The target is a RidA family protein from Pseudomonadota.

Target sequence: MATITRLRKSRRMSQIVRHGSTIHLAGQIADDCSQAIEGQSQEVFGNIDALLAEIGLTKSSIVFAQMWLSDLADFAGMNSAWEAWVDPEDPPGRATCQVGLARAGARIEILITAAAEG

Starting minibinder sequence: GFRPITPANIRQLRREIRKMLRKARGNPRAERLLRALLREVEAGNPRGVIEKVYAAWRYIKRFPKLRDFMVELMAAVFAAIRD

Predicted complex (target, then binder):
């Protein structure tokens, strides 16, 4: 049975869940949702970098990024920030769609799956 | 798991935190948070270090000029205490 490790737990969720060699991050949104899409994206990327660093990983370990936008008009701005951030040698799989987000003012939420070497 | 912070890692992290303090000059709250992190590092307290580095991150990430430097510091901190 693969070991499950949970880090940064709150009453409702864990920010990091490792199951065997697979890493699941909680959905990441910006704390400052007054920012435009680029600023919100940059903050979310920083949150992802910080969580991965806690377990010895970098963005090159990301397998898949589910991008959720509140408005597809923000697609180009999100991509501009993404292309400046992503590892150009090791880009993850990615999907993008428009959804209602659970925090007022949030323009983006990102769900990350990463892989650790076992 | 966490391991005790070695004296060599304490010296390294002290240098890195002092560098970050210089970049945060003029931001009293960021400085206070980084000094709290330094105190836990010097005490060799891994649990306290994790708490303080995340407290510093939550505030410092709002400043784009500091954000990447803070992520680099966090990586160094976690490397020093991760088992």
């Amino acid at each position: 049975m693969a070991t499950i490790t949970r880090l940064r737990k709150s009453r409702r969720m864990s920010q990091i869940v490792r199951h065997g060699s697979t890493i699941h991050l909680a959905g990441q949104i910006a704390d400052d949702c007054s920012q435009a899409i680029e600023g919100q994206s940059q903050e979310v990327f920083g949150n992802i970098d910080a969580l991965l660093a806690e377990i010895g990983l970098t963005k090159s370990s990301i397998v898949f990024a589910q991008m959720w936008l509140s408005d597809l008009a923000d697609f180009a701005g999100m991509n501009s920030a993404w292309e400046a951030w992503v590892d150009p040698e090791d880009p993850p799989g990615r999907a993008t769609c428009q959804v209602g987000l659970a925090r007022a003012g949030a323009r983006i939420e990102i769900l990350i799956t990463a892989a650790a070497e076992g | 798991g966490f391991r005790p912070i070695t004296p060599a890692n304490i010296r390294q992290l002290r240098r890195e935190i002092r560098k970050m303090l210089r970049k945060a000059r003029g931001n009293p709250r960021a400085e206070r948070l980084l000094r709290a992190l330094l105190r836990e590092v010097e005490a060799g307290n891994p649990r306290g270090v994790i708490e303080k580095v995340y407290a510093a991150w939550r505030y410092i990430k709002r400043f784009p000029k500091l954000r990447d430097f803070m992520v680099e510091l966090m990586a160094a901190v976690f490397a020093a205490i991760r088992d």

All structures and binding outcomes here are computational predictions, and none has been measured.

## Mutant 1: A24→V

Binder A24 sits in helix 1 and makes no lasting contact with the target. The A24→V mutant is predicted to engage the target far more strongly than the starting design, and it becomes the working design.

The valine doesn't reach the target either. Elsewhere, binder R67 shifts from target Q42 to E43, binder D68 approaches the like-charged target D49, and binder Y54 and W57 lose their packing against target L51 and N47, respectively. These shifts don't explain so large a gain, though valine may settle the binder's own fold.

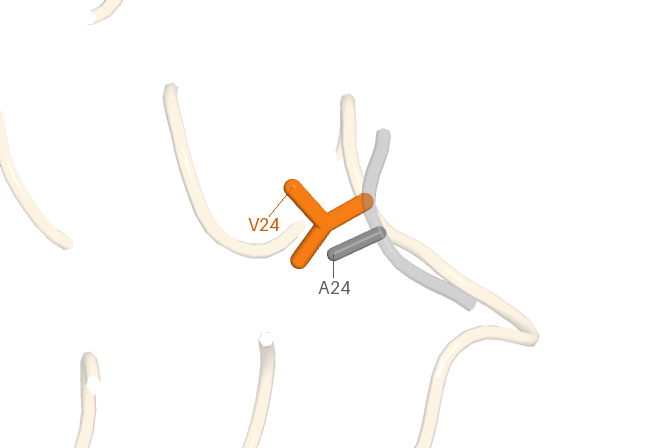
A24→V, with no target residue near enough to draw; close-ups show the old side chain in gray, the new one in orange and target residues in blue. Throughout, dashed lines are the polar contacts of just the one model drawn; the discussion ignores those that don't recur across predictions.

## Mutant 2: I50→K + V71→M + F78→H

Binder I50, in helix 3, grazes target R8, while in helix 4, V71 rests against target D49 and F78 against A53 and E54. The predicted interface for this mutant is likely far worse than that of the working design.

No reliable bound arrangement emerges, so we have no new contacts to read. Lysine could repel target R8, and histidine offers less nonpolar surface than phenylalanine, but the three effects can't be separated.

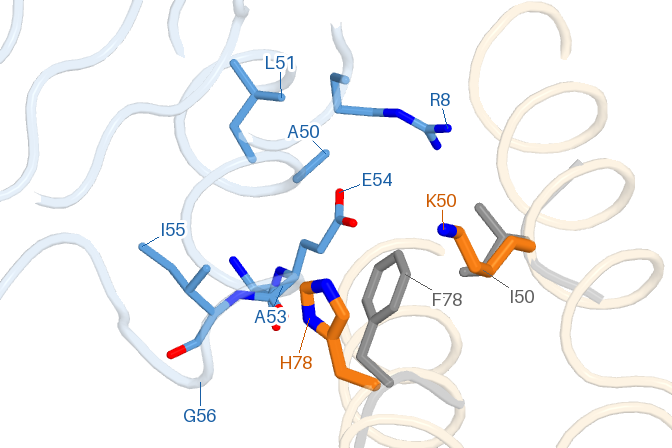
F78→H and I50→K laid onto the working design's pose, with target residues including R8, A53 and E54.

## Mutant 3: F78→Q

Here only binder F78 changes, giving up the ring that lies against target A53 and E54. F78→Q is worth a look because it is predicted to impair binding severely on its own.

Again the binder can't be placed with confidence. A flexible, polar glutamine is probably a poor substitute for a flat ring covering the alanine methyl and the aliphatic part of the glutamate.

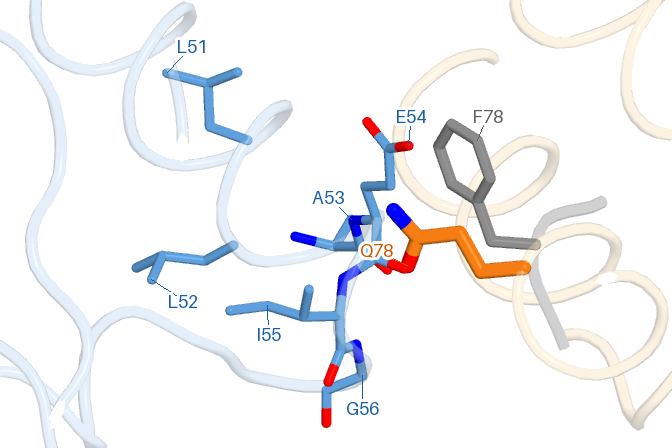
F78→Q laid onto the working design's pose, beside the target stretch from L51 to G56.

## Mutant 4: R67→W

Binder R67, in helix 4, leans on target E43. The R67→W mutant is expected to engage the target far less strongly than the working design.

There is no dependable pose to inspect. My inference is that a long, flexible, positive side chain suits this acidic part of the target much better than a bulky, neutral indole.

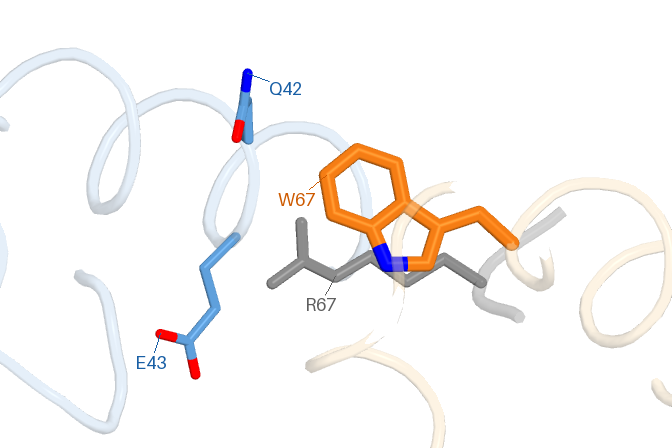
R67→W, with target Q42 and E43.

## Mutant 5: R67→Q + V71→I + F78→W

These mutations run along binder helix 4, where R67 meets target E43, V71 meets D49, and F78 meets A53 and E54. The modelled interface is likely much poorer than that of the working design.

Binder Q67 only brushes target Q42 and G46, I71 still touches D49, and W78 keeps E54 but loses A53. Binder Y54 also stops packing against target E54. Larger side chains at 71 and 78 thus bring no new partners, though I can't assign the loss to any one mutation.

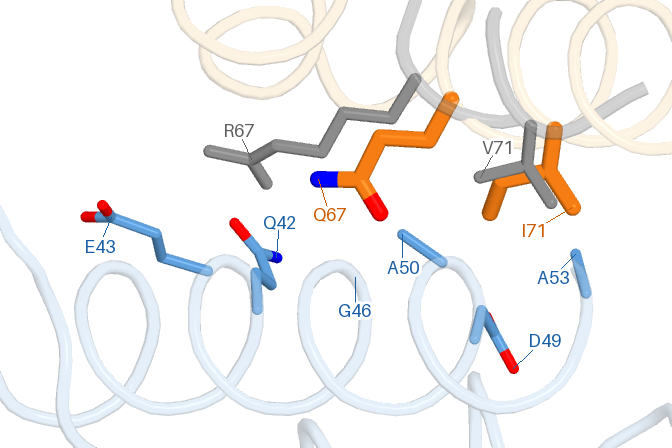
V71→I and R67→Q, with target residues including Q42, E43, G46 and D49.

## Mutant 6: Y54→W + I60→F + V77→L

Binder Y54, in helix 3, lies against target R8 and E54 and hydrogen-bonds to the latter. Binder I60 in helix 3 and V77 in helix 4 have no regular target partners. The combination deserves a look because it leaves predicted binding about where it was, and the working design stays unchanged.

Binder W54 keeps target R8 and the hydrogen bond while trading its packing on E54 for A50 and L51. Binder F60 and L77 remain off the interface, K61 gains contact with target D31, and R67 loses target E43. Either the mutations are all close to neutral or their effects cancel.

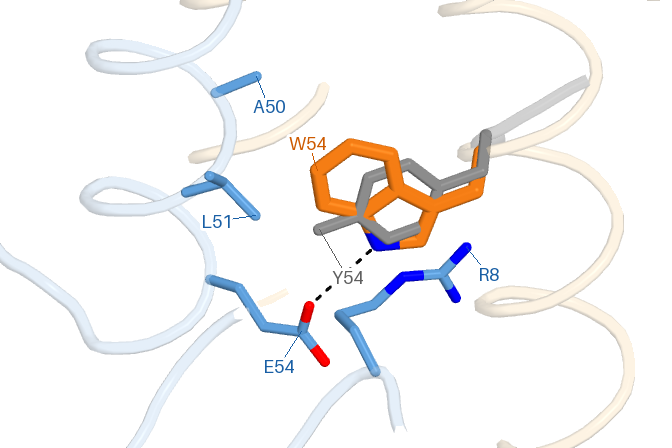
Y54→W, with target R8, A50, L51 and E54.

## Mutant 7: A75→V

Binder A75, in helix 4, just reaches target A53. The A75→V mutant is computed to hold the target far more weakly than the working design.

Valine makes fuller contact with target A53, and binder W57 regains its packing against target N47, so the contacts alone don't explain the loss. Possibly the branched side chain crowds a close approach between helices, and valine is also a poorer helix former than alanine.

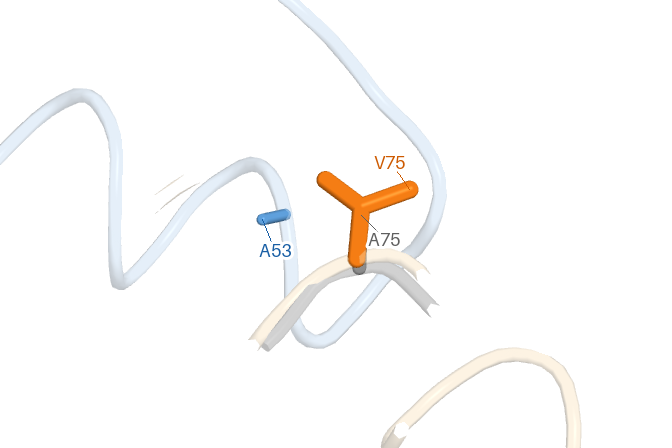
A75→V, with target A53.

## Mutant 8: Y54→W

Binder Y54, with its contacts to target R8 and E54, now changes by itself. The predicted interface for Y54→W is likely far better than that of the working design, and the mutation is carried forward alongside A24→V.

The tryptophan again spans target R8, A50 and L51 and hydrogen-bonds to E54, while binder W57 packs against target N47 once more. The larger ring probably covers more nonpolar surface without sacrificing a hydrogen-bond donor. This suggests that I60→F, V77→L or both cancel the benefit in mutant 6.

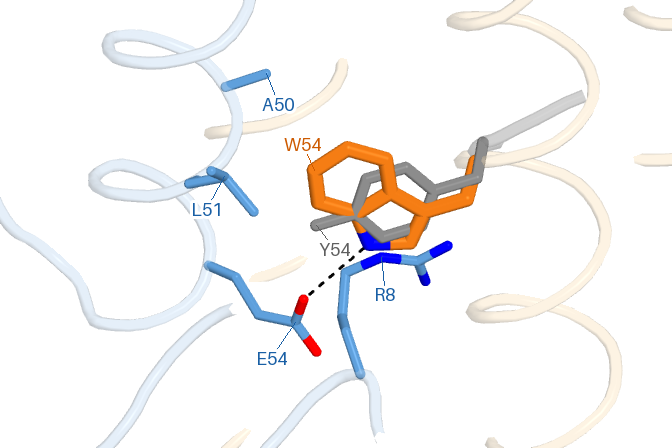
Y54→W among target R8, A50, L51 and E54.

## Mutant 9: V71→L + F78→L + R82→Q

Binder V71 touches target D49, and F78 touches A53 and E54. Binder R82, in the terminal loop, lies against target L7 and forms a salt bridge with E54. This set is instructive because it is predicted to weaken binding sharply.

The mutant has no convincing docked pose. Both leucines are hydrophobic but differ in shape from what they replace, and glutamine can't form a salt bridge. Any of these changes could contribute.

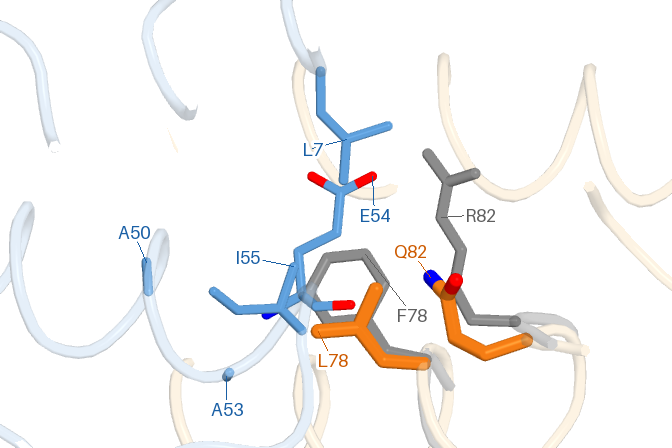
F78→L and R82→Q laid onto the working design's pose, with target residues including L7, A53 and E54.

## Mutant 10: Q12→R + I50→S + F69→A

Binder I50 at this stage only skims target E54, while Q12 in helix 1 and F69 in helix 4 make no consistent target contact. The mutant is predicted to engage the target more strongly than the working design, so all three mutations are kept.

Binder S50 now hydrogen-bonds to target R8, R12 and A69 stay clear of the target, and F78 loses target A53. A small hydroxyl that can accept a hydrogen bond from arginine is an appealing explanation, but the other two mutations may act through the binder's fold or charge.

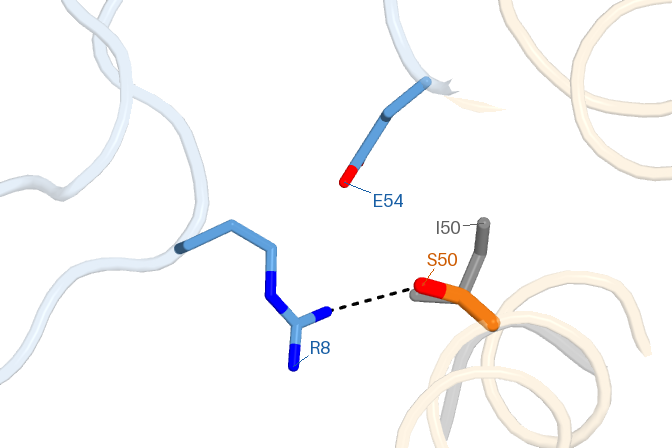
I50→S, with target R8 and E54.

## Mutant 11: R67→K + F78→Y + R82→W

Binder R67 contacts target E43, F78 contacts E54, and R82 touches L7 while pairing with the charge of E54. The computed interface is likely far worse than that of the working design.

Binder K67 hydrogen-bonds to the backbone of target Q42 instead, Y78 stays on E54, and W82 keeps L7 without the salt bridge. Losing that bridge and the E43 contact plausibly matters, although neither is tested alone here.

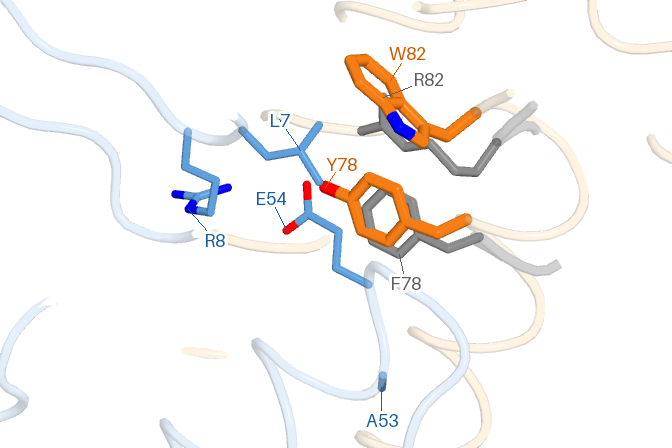
F78→Y and R82→W, with target L7, R8, A53 and E54.

## Mutant 12: W54→F + R58→H + R67→L

Binder W54 covers target R8, A50 and L51 and hydrogen-bonds to E54. Binder R58, also in helix 3, sits near the like-charged target R8, and R67 rests on target E43. These mutations merit attention because together they greatly reduce predicted binding.

Binder F54 touches target R8 and E54 but loses A50, L51 and the hydrogen bond. Binder H58 scarcely reaches target D31, L67 has no stable partner, and W57 loses its hydrogen bond to target N47. Any relief of charge repulsion seems to be outweighed by these losses.

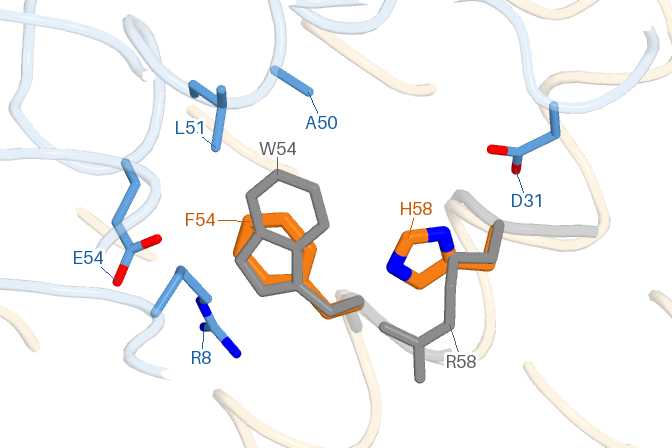
W54→F and R58→H, with target R8, D31, A50, L51 and E54.

## Mutant 13: W57→K

Binder W57, in helix 3, lies across target G46, N47 and A50 and hydrogen-bonds to N47. The W57→K mutant is expected to bind far less strongly than the working design.

No trustworthy pose is found. Glycine and alanine leave a shallow stretch on the target helix that probably suits a broad, flat indole, and a narrow, charged lysine would cover it poorly.

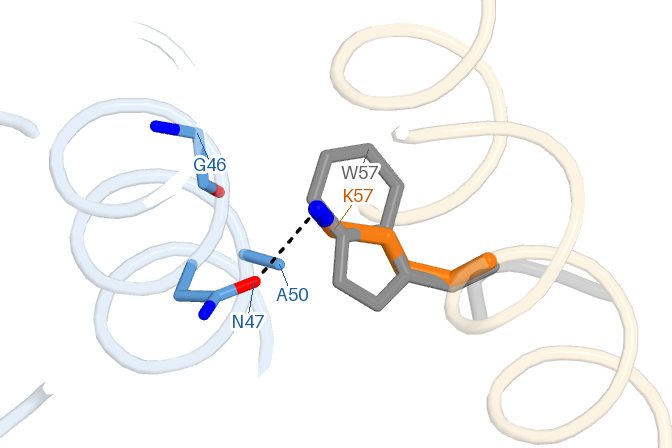
W57→K, with target G46, N47 and A50.

## Mutant 14: R67→N + F78→Y + R82→H

We return to binder R67 on target E43, F78 on E54, and R82 on L7 and E54. The predicted interface likely falls far short of the working design's.

Binder Y78 touches target A53 and E54 and hydrogen-bonds to R8, which also gains a backbone hydrogen bond with binder S50. However, binder N67 loses touch with the target, H82 only grazes target E54, and both interface tryptophans lose their hydrogen bonds. The new bonds apparently don't make up for the established ones, whichever mutation is responsible.

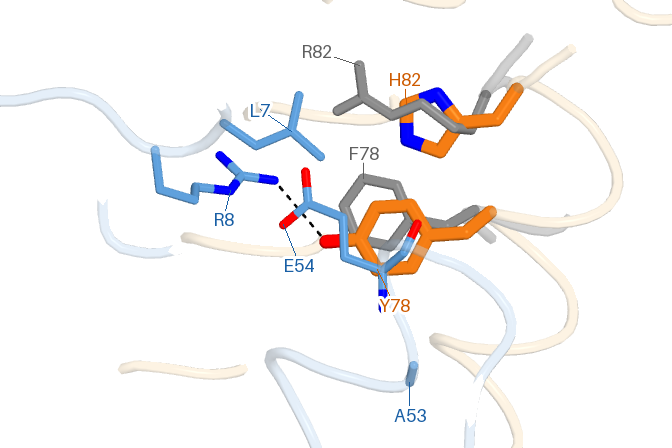
F78→Y and R82→H, with target L7, R8, A53 and E54.

## Mutant 15: K61→N

Binder K61, in helix 3, forms salt bridges with target D31 and E43, lies along E43 and hydrogen-bonds to N47. K61→N is worth examining because it lowers predicted binding, though less drastically than the other losses so far.

Asparagine still hydrogen-bonds to target N47 and adds a bond to the E43 backbone, but both salt bridges disappear. Neutral hydrogen bonds seem to replace only part of what lysine's charge and reach provide.

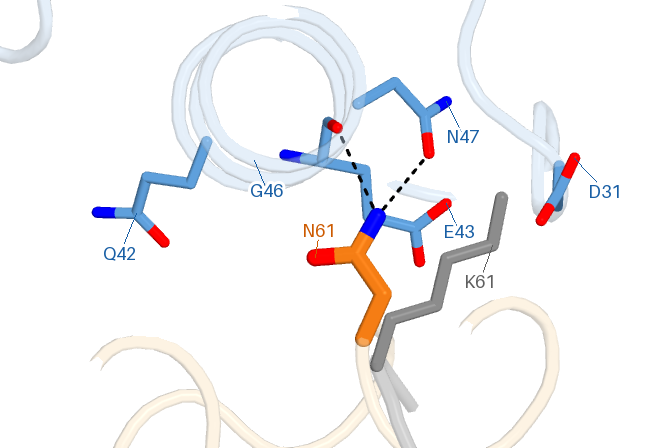
K61→N, with target residues including D31, E43 and N47.

## Mutant 16: R67→E

This mutation reverses the charge of binder R67, which lies against target E43. The R67→E mutant is modelled as engaging the target much less strongly than the working design.

The glutamate leaves target E43 and sits near target D49, while binder D68 is no longer close to that aspartate. Repulsion is a likely contributor. Since neutral tryptophan also fares badly here, losing arginine itself probably matters too.

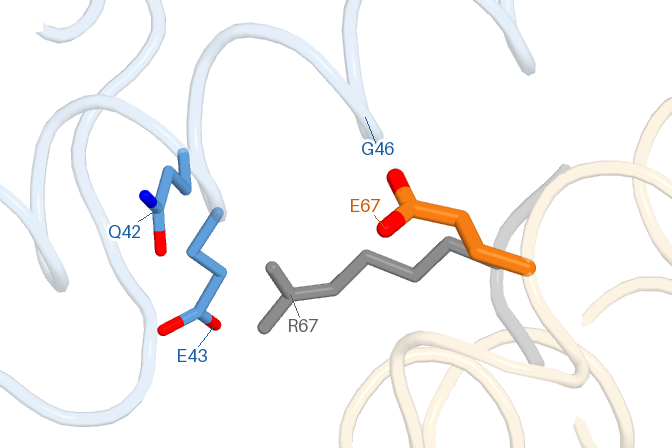
R67→E, with target Q42, E43 and G46.

## Mutant 17: W54→D + R67→H + R82→Y

Binder W54 contacts target R8, A50, L51 and E54, R67 contacts E43, and R82 contacts L7 and E54. The computed interface is likely much worse than that of the working design.

Binder D54 forms a salt bridge with target R8 but leaves A50 and L51 uncovered. Binder H67 brushes target Q42, Y82 touches and hydrogen-bonds to E54, and W57 loses its hydrogen bond to N47. The new charge pair probably can't repay the lost nonpolar cover and the R82 salt bridge, though the mutations aren't separated.

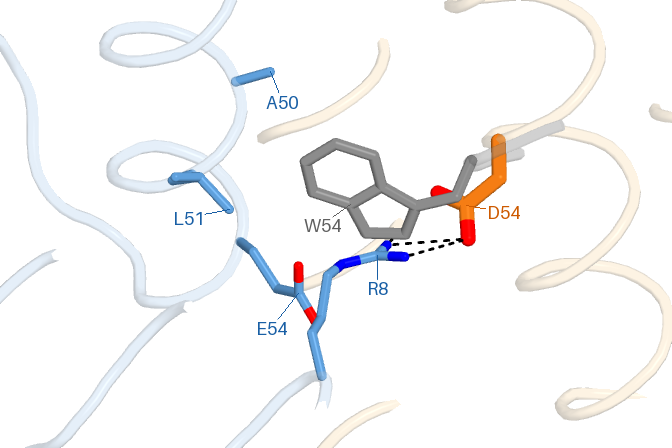
W54→D, with target R8, A50, L51 and E54.

## What this target wants from a binder

The best design overall is mutant 10, which carries Q12→R + A24→V + I50→S + Y54→W + F69→A and is predicted to bind far better than the starting design.

Final sequence: GFRPITPANIRRLRREIRKMLRKVRGNPRAERLLRALLREVEAGNPRGVSEKVWAAWRYIKRFPKLRDAMVELMAAVFAAIRD

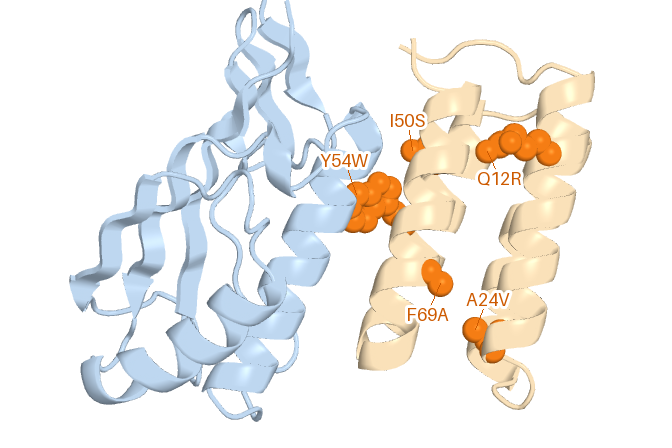
The whole final complex, with the target in pale blue, the binder in pale orange and the side chains that differ from the start as orange spheres.

The predictions favor two tryptophans on binder helix 3, each combining broad packing with a hydrogen bond. W54 covers target R8, A50 and L51 and bonds to E54, while W57 covers G46, N47 and A50 and bonds to N47. On helix 4 they favor phenylalanine at 78 against target E54. Every mutant replacing it fares far worse, although only glutamine is tested alone.

Around these rings, the predictions favor long, positive side chains facing the target's acids: binder K61 at D31 and E43, R67 at E43, and R82 at E54. Single mutations support the first two. The evidence for R82 comes only from combinations, as it does for binder V71 against target D49 and the small, polar S50 beside target R8. Binder M74 rests on target A50 but is never varied.

The changes to avoid are those that strip away these rings, remove or reverse these positive charges, or put a branched valine in place of binder A75. Away from the interface, the predictions favor valine at binder position 24 and disfavor adding I60→F + V77→L to the W54 design, so residues that never touch the target need care as well.